The target is a bacterial PIN domain-containing protein.

Target sequence: MRLLLDTHVVLWTLDDSPRLGTRARELMTARGAECFVSAVSFWEIAIKAGLRRKDFRVDADRLIEACLAAGLRLLPFAPAHAIRVARLPRHHADPFDRALVAQALVEPLTLLTRDAKLAPYGSVVRVA

Starting minibinder sequence: SRAGLSKKEQEEFKKHFNRIYKNAYRFNLKRLQNEAAGASEEGKKEIAKLFEEALALLERLMAQ

This is the structural model for those sequences.
Amino acid sequence: MRLLLDTHVVLWTLDDSPRLGTRARELMTARGAECFVSAVSFWEIAIKAGLRRKDFRVDADRLIEACLAAGLRLLPFAPAHAIRVARLPRHHADPFDRALVAQALVEPLTLLTRDAKLAPYGSVVRVA
Amino acid sequence: SRAGLSKKEQEEFKKHFNRIYKNAYRFNLKRLQNEAAGASEEGKKEIAKLFEEALALLERLMAQ
Repeated sequence: MRLLLDTHVVLWTLDDSPRLGTRARELMTARGAECFVSAVSFWEIAIKAGLRRKDFRVDADRLIEACLAAGLRLLPFAPAHAIRVARLPRHHADPFDRALVAQALVEPLTLLTRDAKLAPYGSVVRVA
Repeated sequence: SRAGLSKKEQEEFKKHFNRIYKNAYRFNLKRLQNEAAGASEEGKKEIAKLFEEALALLERLMAQ
């Protein structure tokens, strides 16, 4: 299963958080599973960290290194993804989540998330 | 002075990322273990190399 991880799933994986439930862990570590982390997620983290600590520099290189150490694959954000965002139904307003749904539709990948609000986008979204 | 992190902030940052790296390697070890279970003999050898490398890095972090 080729999974695109939403930003929270990435952070919970790196934090070994119990919020990353058993089912999500099974999907991510299953034989043949491929887990991707989007550039959009690093951008979201950088923005939110900057908003909370105005002079804190999020060490994106260290976060990328940790993702690679976990066996995750990096996914760039391309113009095709950006164009696809404009055509998404307005089920969800969060621009980061919309970008992830668009990437999952274009590649294709399955977007793994805990956010049930994304379910209306259809089978491209796996809520676990 | 204010442009940089204090010594306490630097120590907290290092502790935070060491924990994150430990978690990342543990996650990858589980993934590699599951990959090996169904792999060919040649595939198992490649996975074993990756597993040993990740395990060695985790053990070094645990020793700190």

All structures and binding outcomes here come from computation, and none from experiment.

My guess, from the predictions, is that E35R/A39D greatly weakens binding. Binder Glu35, on the first helix, lies against target Arg31 and hydrogen bonds to the backbone of target Gly32, while binder Ala39 sits in a loop with no lasting contact. The mutant cannot be placed reliably on the target. Facing one arginine with another may cause repulsion, though the two mutations are not tested separately. The starting design remains the parent sequence.

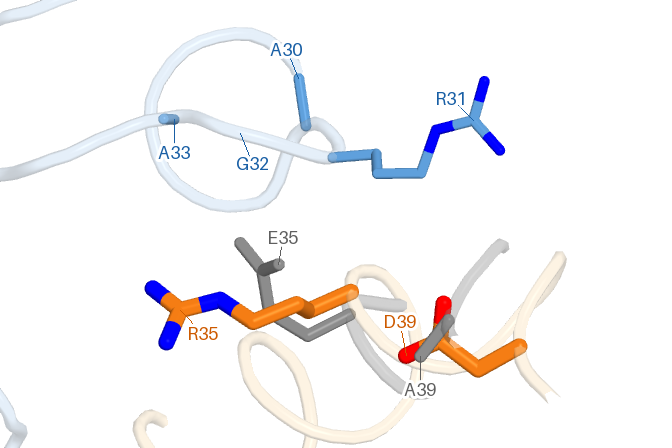
E35R/A39D near target Ala30, Arg31, Gly32 and Ala33, with old side chains in gray, new ones in orange and target residues in blue. Only one of the repeated predictions is pictured each time, with dashes for its possible hydrogen bonds; some don't hold up in repeat predictions, and the text doesn't count them.

F17Y/R19V/Y21T/E35L, within the binding region, is predicted to strongly disfavor binding. In the parent sequence, Phe17 rests on target Arg62 and Leu63, Arg19 forms a salt bridge with target Asp15, and Tyr21 covers target Glu65 and Ala66, hydrogen bonding to the glutamate. Valine cannot make a salt bridge, threonine lacks tyrosine's reach, and a leucine side chain cannot replace the bond from Glu35 to target Gly32. These losses together may explain why no convincing complex emerges.

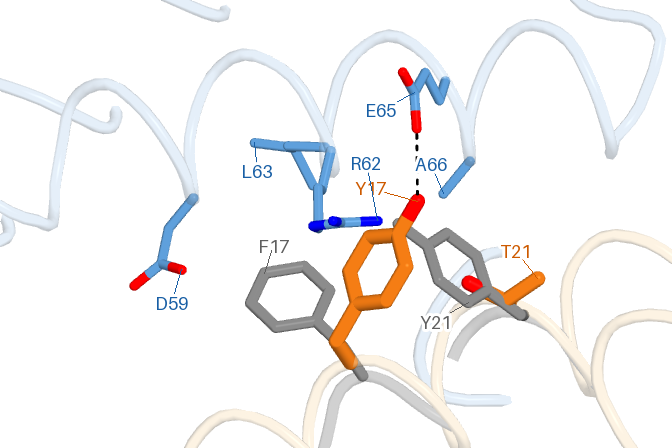
F17Y and Y21T beside target Asp59, Arg62, Leu63, Glu65 and Ala66.

The F17Q/A24F mutant's predicted affinity sinks far below that of the parent sequence. Binder Ala24 fits against target Ala66, Ala69 and Ala70, and such small side chains let helices approach closely. A phenyl ring probably has no room there, while Gln17 removes the ring lying on target Arg62 and Leu63. The mutant's placement is too uncertain to confirm either idea.

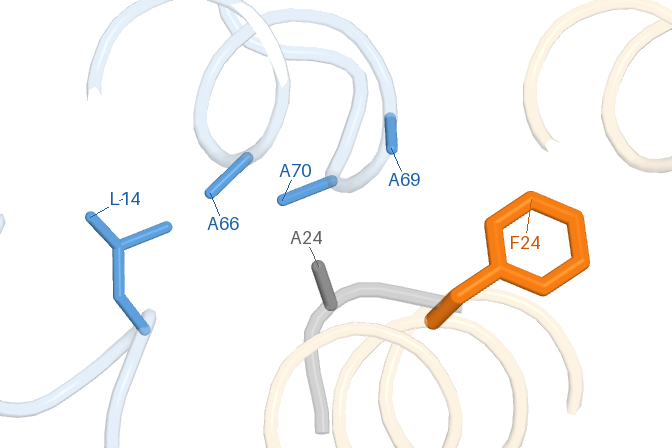
A24F among target Leu14, Ala66, Ala69 and Ala70.

In terms of predicted binding, I20Y/N28T is a long step backward. Binder Ile20 makes a hydrophobic contact with target Leu14, and binder Asn28 touches target Ala70. Tyrosine is larger and more polar than isoleucine, and the branched threonine is a mediocre helix former. Either could disturb the fit, but there is no dependable structure to say which.

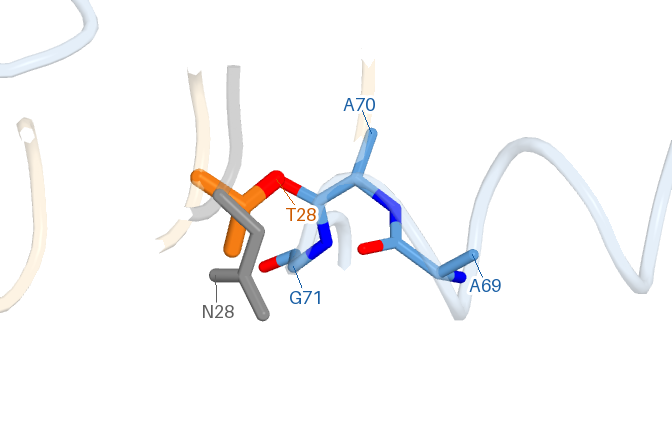
N28T, overlaid on the parent's pose, near target Ala69, Ala70 and Gly71.

I expect N23E/Y25T/F27N/E35D to weaken binding severely. Binder Phe27 fills a patch formed by target Thr13, Met28, Thr29 and Ala70, and binder Tyr25 leans on target Ala69; both rings give way to small polar groups. Binder Asn23 hydrogen bonds to the backbone of target Leu14 and Asp15, next to Asp16, so a glutamate there may be repelled. Binder Asp35 also has less reach toward target Gly32. No clear binding mode remains.

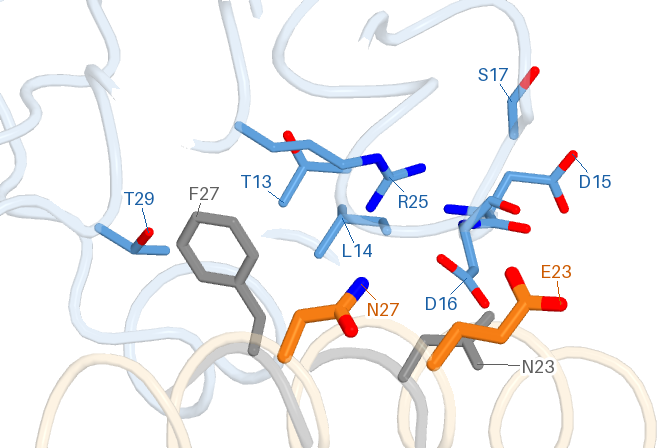
F27N and N23E, overlaid on the parent's pose, with target Thr13, Leu14, Asp15, Asp16 and Thr29.

F13V/Y21P/R31I/A39R in the binder heavily disfavors modelled binding. Binder Phe13 normally lies on target Asp59 and Arg62, whereas binder Arg31 only grazes target Thr29, Ala70 and Gly71, and binder Ala39 has no regular partner. The mutant finds no well-defined position. Proline is the natural suspect, since it removes the Tyr21 ring and interrupts the backbone hydrogen bonding of the contact helix, but its effect is not isolated.

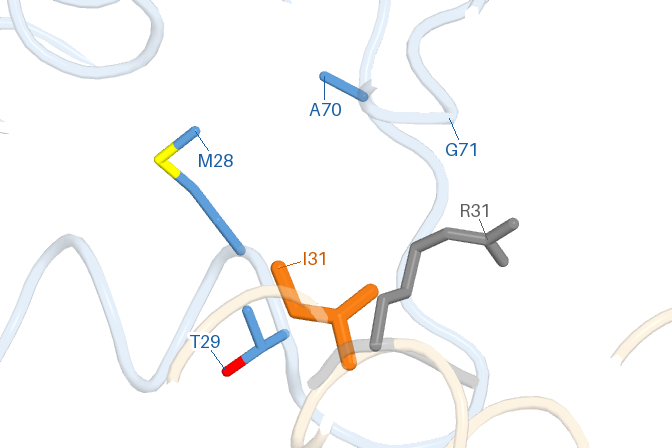
R31I, overlaid on the parent's pose, near target Met28, Thr29, Ala70 and Gly71.

The F17Y/Y21F mutant's computed affinity rises above that of the parent sequence. Binder Tyr17 keeps the contacts with target Arg62 and Leu63, and now also lies against target Arg57 and Asp59 and hydrogen bonds to their backbone. Binder Phe21 gives up the hydrogen bond to target Glu65 but covers Glu65, Ala66 and now Ala69. A hydroxyl seems more useful at position 17, where it can fasten a target loop, while a plain ring suits the alanine-rich target helix. This mutant becomes the parent sequence.

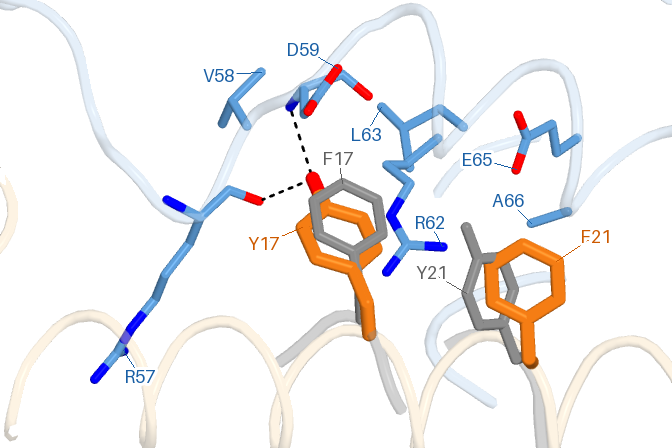
F17Y/Y21F with target Arg57, Asp59, Arg62, Leu63, Glu65 and Ala66.

For predicted binding, F13L/Y17I/I20W/N23Y is a step backward. Binder Phe13 now rests on target Phe56 and Asp59, but leucine scarcely reaches Asp59. Binder Ile17 loses the backbone hydrogen bonds and retains only target Arg62. Elsewhere contact grows: Trp20 presses on target Leu14, Arg62 and Leu63 where isoleucine made only light contact, and Tyr23 spreads over target Leu14, Asp15 and Asp16, though without asparagine's hydrogen bond. The added bulk apparently does not repay the losses.

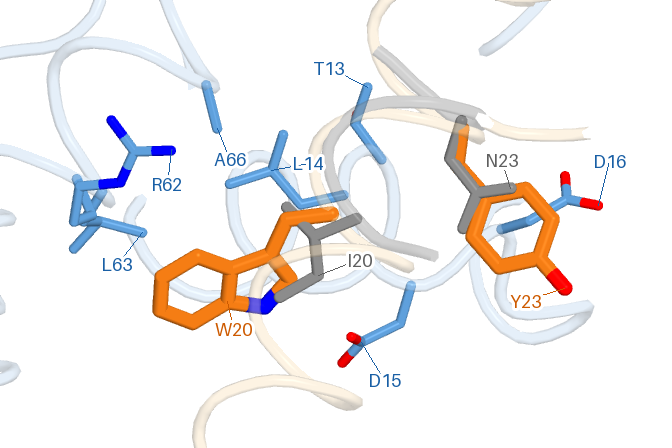
N23Y and I20W near target Leu14, Asp15, Asp16, Arg62 and Leu63.

My reading of the prediction is that H16S/Y17I weakens binding sharply. Binder His16 lies against target Arg57 and hydrogen bonds to its backbone, whereas serine makes no persistent contact. Ile17 again keeps only target Arg62. The binder shifts, and its Phe13 comes away from target Asp59, suggesting that positions 16 and 17 together hold it against this loop.

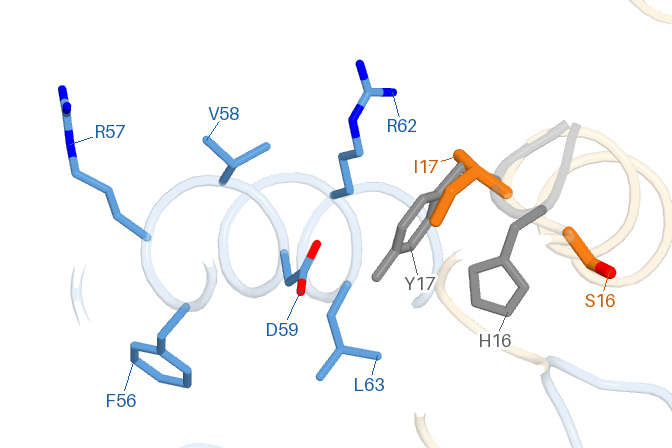
H16S/Y17I beside target Phe56, Arg57, Val58, Asp59, Arg62 and Leu63.

E12Y/N23L/A24W/Y25F, along the binding helix, is computed to strongly disfavor binding. In the parent sequence, Glu12 touches target Phe56, Asn23 bonds to the backbone of target Leu14, and Tyr25 touches target Ala69. Leucine has no polar group to keep that bond, and Trp24 puts the largest side chain against the target's alanine patch. As with the mutant carrying Phe24, no trustworthy complex results, which is consistent with crowding without proving it.

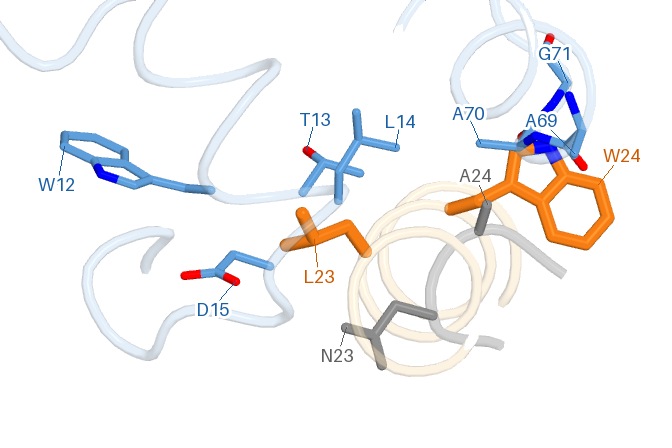
A24W and N23L, overlaid on the parent's pose, with target Leu14, Asp15, Ala69 and Ala70.

The Y17F/F21Y/R31K/M62Q mutant's expected affinity falls far below that of the parent sequence. The first two mutations restore the starting residues: Phe17 loses the bonds to the target loop, and Tyr21 regains its bond to target Glu65 but leaves Ala69. Binder Lys31 gains a hydrogen bond to the backbone of target Ala33, and binder position 62, on the second helix, has no stable contact with either side chain. The result again points to the value of the Tyr17 hydroxyl.

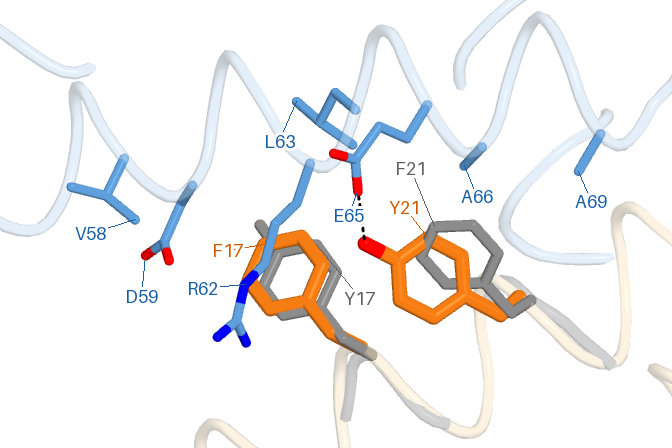
Y17F and F21Y with target Asp59, Arg62, Leu63, Glu65, Ala66 and Ala69.

In terms of modelled binding, R2G/F13H/N28S/G38W is a large step backward. Binder His13 only brushes target Asp59, giving up phenylalanine's packing there and on target Phe56. Binder Trp38 lies on target Arg31 but loses the backbone hydrogen bond that glycine made to it. Binder position 2 stays out of the interface. Meanwhile Ser28 gains hydrogen bonds to the backbone of target Ala69, Ala70 and Gly71, and binder Arg31 engages target Thr29 and Ala33. The losses at 13 and 38 may outweigh these gains; new hydrogen bonds do not guarantee a better design.

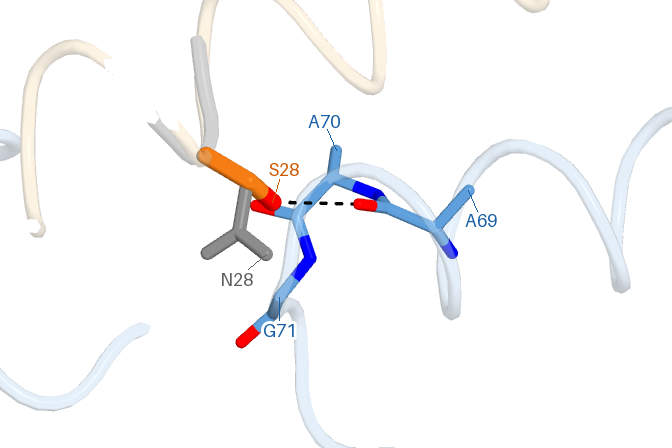
N28S beside target Ala69, Ala70 and Gly71.

I expect L5F/E9W/Y25W/F27K to weaken binding greatly. Binder Leu5 touches target Phe56, which binder Glu9 only skims, and binder Tyr25 rests on target Ala69. All three grow larger, while Lys27 brings a charge into the patch around target Met28 that phenylalanine covered. Burying a charge is usually costly, but with the mutant's position unresolved, that cause is only an inference.

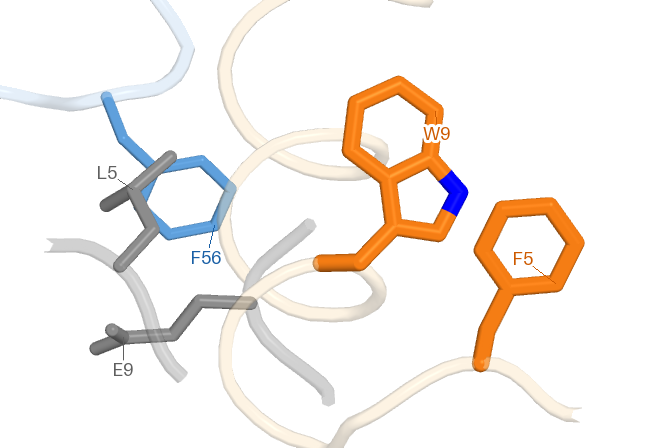
L5F and E9W, overlaid on the parent's pose, near target Phe56.

H16Y/G38Q, within the binding region, is predicted to disfavor binding. Here Tyr16 loses histidine's hold on target Arg57 and only lightly meets target Asp15 and Leu63. Gln38, like Trp38 before it, contacts target Arg31 without glycine's backbone hydrogen bond. Binder Tyr17 and Asn23 gain hydrogen bonds to target Asp59 and Asp15 respectively, but Phe13 leaves target Asp59 and Tyr17 leaves target Leu63. Either mutation could be responsible for the net loss.

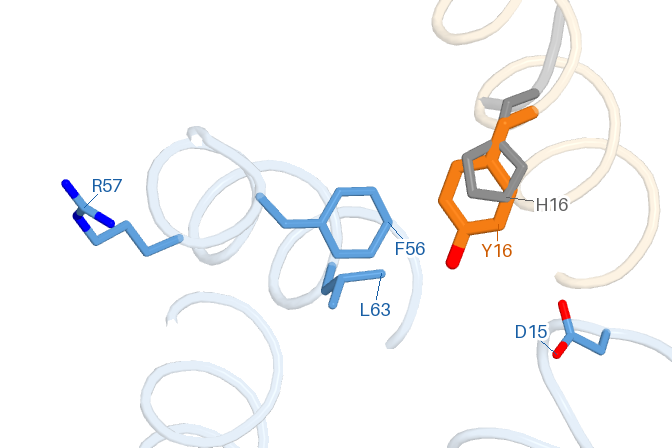
H16Y with target Asp15, Phe56, Arg57 and Leu63.

The F21L/F27M mutant's predicted affinity sinks below that of the parent sequence. Both replacements are hydrophobic, yet each covers less. Leu21 keeps target Ala66 but loses Glu65 and Ala69, and Met27 keeps target Thr13 and Met28 but loses Thr29 and Ala70. Binder Tyr17 and Asn23 also lose some packing, although Tyr17 gains a bond to target Glu65. These sites seem to need the breadth of a ring as well as its hydrophobicity.

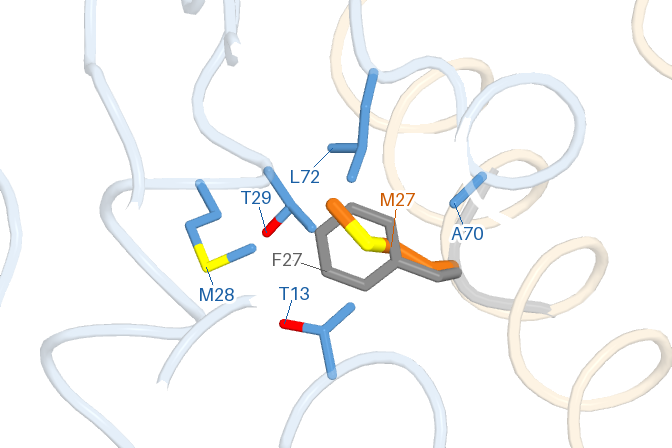
F27M among target Thr13, Met28, Thr29, Ala70 and Leu72.

In terms of computed binding, F13Y/R60K is an improvement over the parent sequence. Binder Tyr13 keeps its ring on target Phe56 and Asp59 and adds a hydrogen bond to Asp59, whose carboxylate is a good partner for a hydroxyl. Binder position 60, on the second helix, has no lasting contact before or after, so the tyrosine is the likelier cause. Both mutations are carried forward.

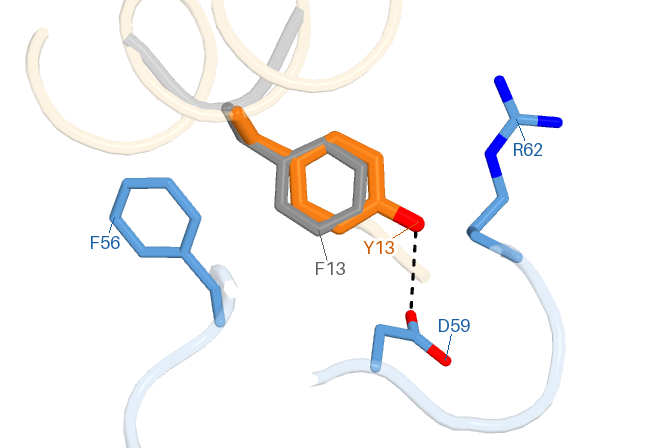
F13Y beside target Phe56, Asp59 and Arg62.

My guess, from the modelling, is that E9D/H16L/R19Y/N34V weakens binding by a wide margin. Tyr19 loses arginine's salt bridge and backbone hydrogen bond with target Asp15, and Val34 loses asparagine's bond to the backbone of target Thr29. Leu16 leaves target Arg57 and merely grazes target Trp43, while Asp9 drops a faint contact with target Phe56. The binder moves, separating its Glu12 from target Phe56 and its Tyr13 from target Asp59. The lost polar contacts plausibly help keep the helix aligned.

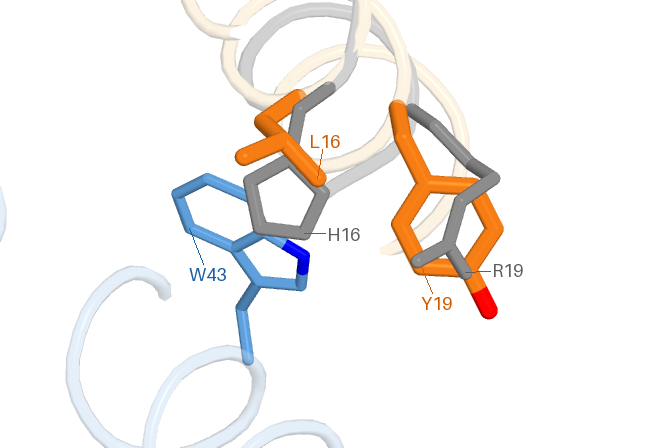
R19Y and H16L with target Trp43, the parent binder overlaid on the mutant's pose.

L5M/H16Y/N28R/R31A, in and near the binding region, is predicted to favor binding. Met5 settles on target Phe56, which Leu5 does not consistently reach in this parent. Tyr16 keeps histidine's packing on target Arg57, unlike in H16Y/G38Q, so its behavior evidently depends on the surrounding sequence. Arg28 extends asparagine's contact with target Ala70 to Gly71, and Ala31 sits against target Thr29, which the binder's arginine only skimmed. Closer packing at several sites may explain the gain, though no single mutation can be credited. All four are kept.

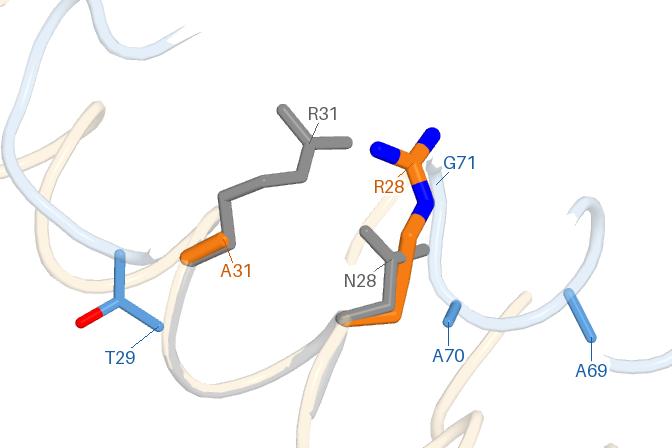
N28R and R31A with target Thr29, Ala69, Ala70 and Gly71.

This last mutant is the best design overall. It carries L5M/F13Y/H16Y/F17Y/Y21F/N28R/R31A/R60K, has a confidently modelled interface, and is predicted to bind far better than the starting design.

Final sequence: SRAGMSKKEQEEYKKYYNRIFKNAYRFRLKALQNEAAGASEEGKKEIAKLFEEALALLEKLMAQ

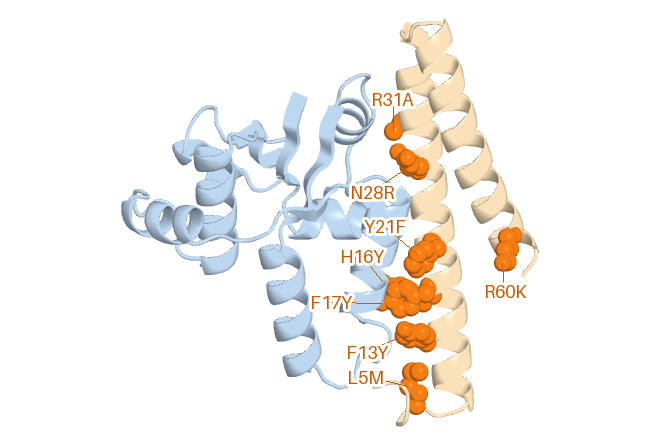
The whole final complex, with the target in pale blue, the binder in pale orange and side chains that differ from the start as orange spheres.

The predictions favor a binder that lays one long helix across this target, with aromatic residues matched to the surface beneath them. Against the target loop from Phe56 to Asp59, they favor tyrosines at binder positions 13 and 17, which both pack and hydrogen bond, supported by Met5, Glu12 and a ring at 16. Against the more hydrophobic surface, they favor broad, plain rings: Phe21 over target Ala66 and Ala69, and Phe27 among target Thr13, Met28, Thr29 and Ala70. Between these, position 24 appears to need a side chain as small as alanine. Binder Ile20, Tyr25, Arg28 and Ala31 extend the packing.

The best design also retains its polar contacts: binder Arg19 and Asn23 at target Asp15 and Leu14, and binder Asn34, Glu35 and Gly38 along target Thr29 to Gly32. Because every mutant combines mutations, the warnings are inferences. The predictions argue against shrinking the rings at 13, 17, 21 or 27, crowding position 24, replacing Gly38, putting proline in the contact helix, setting like charges face to face, and trading hydrogen bonds or the salt bridge for bulk alone.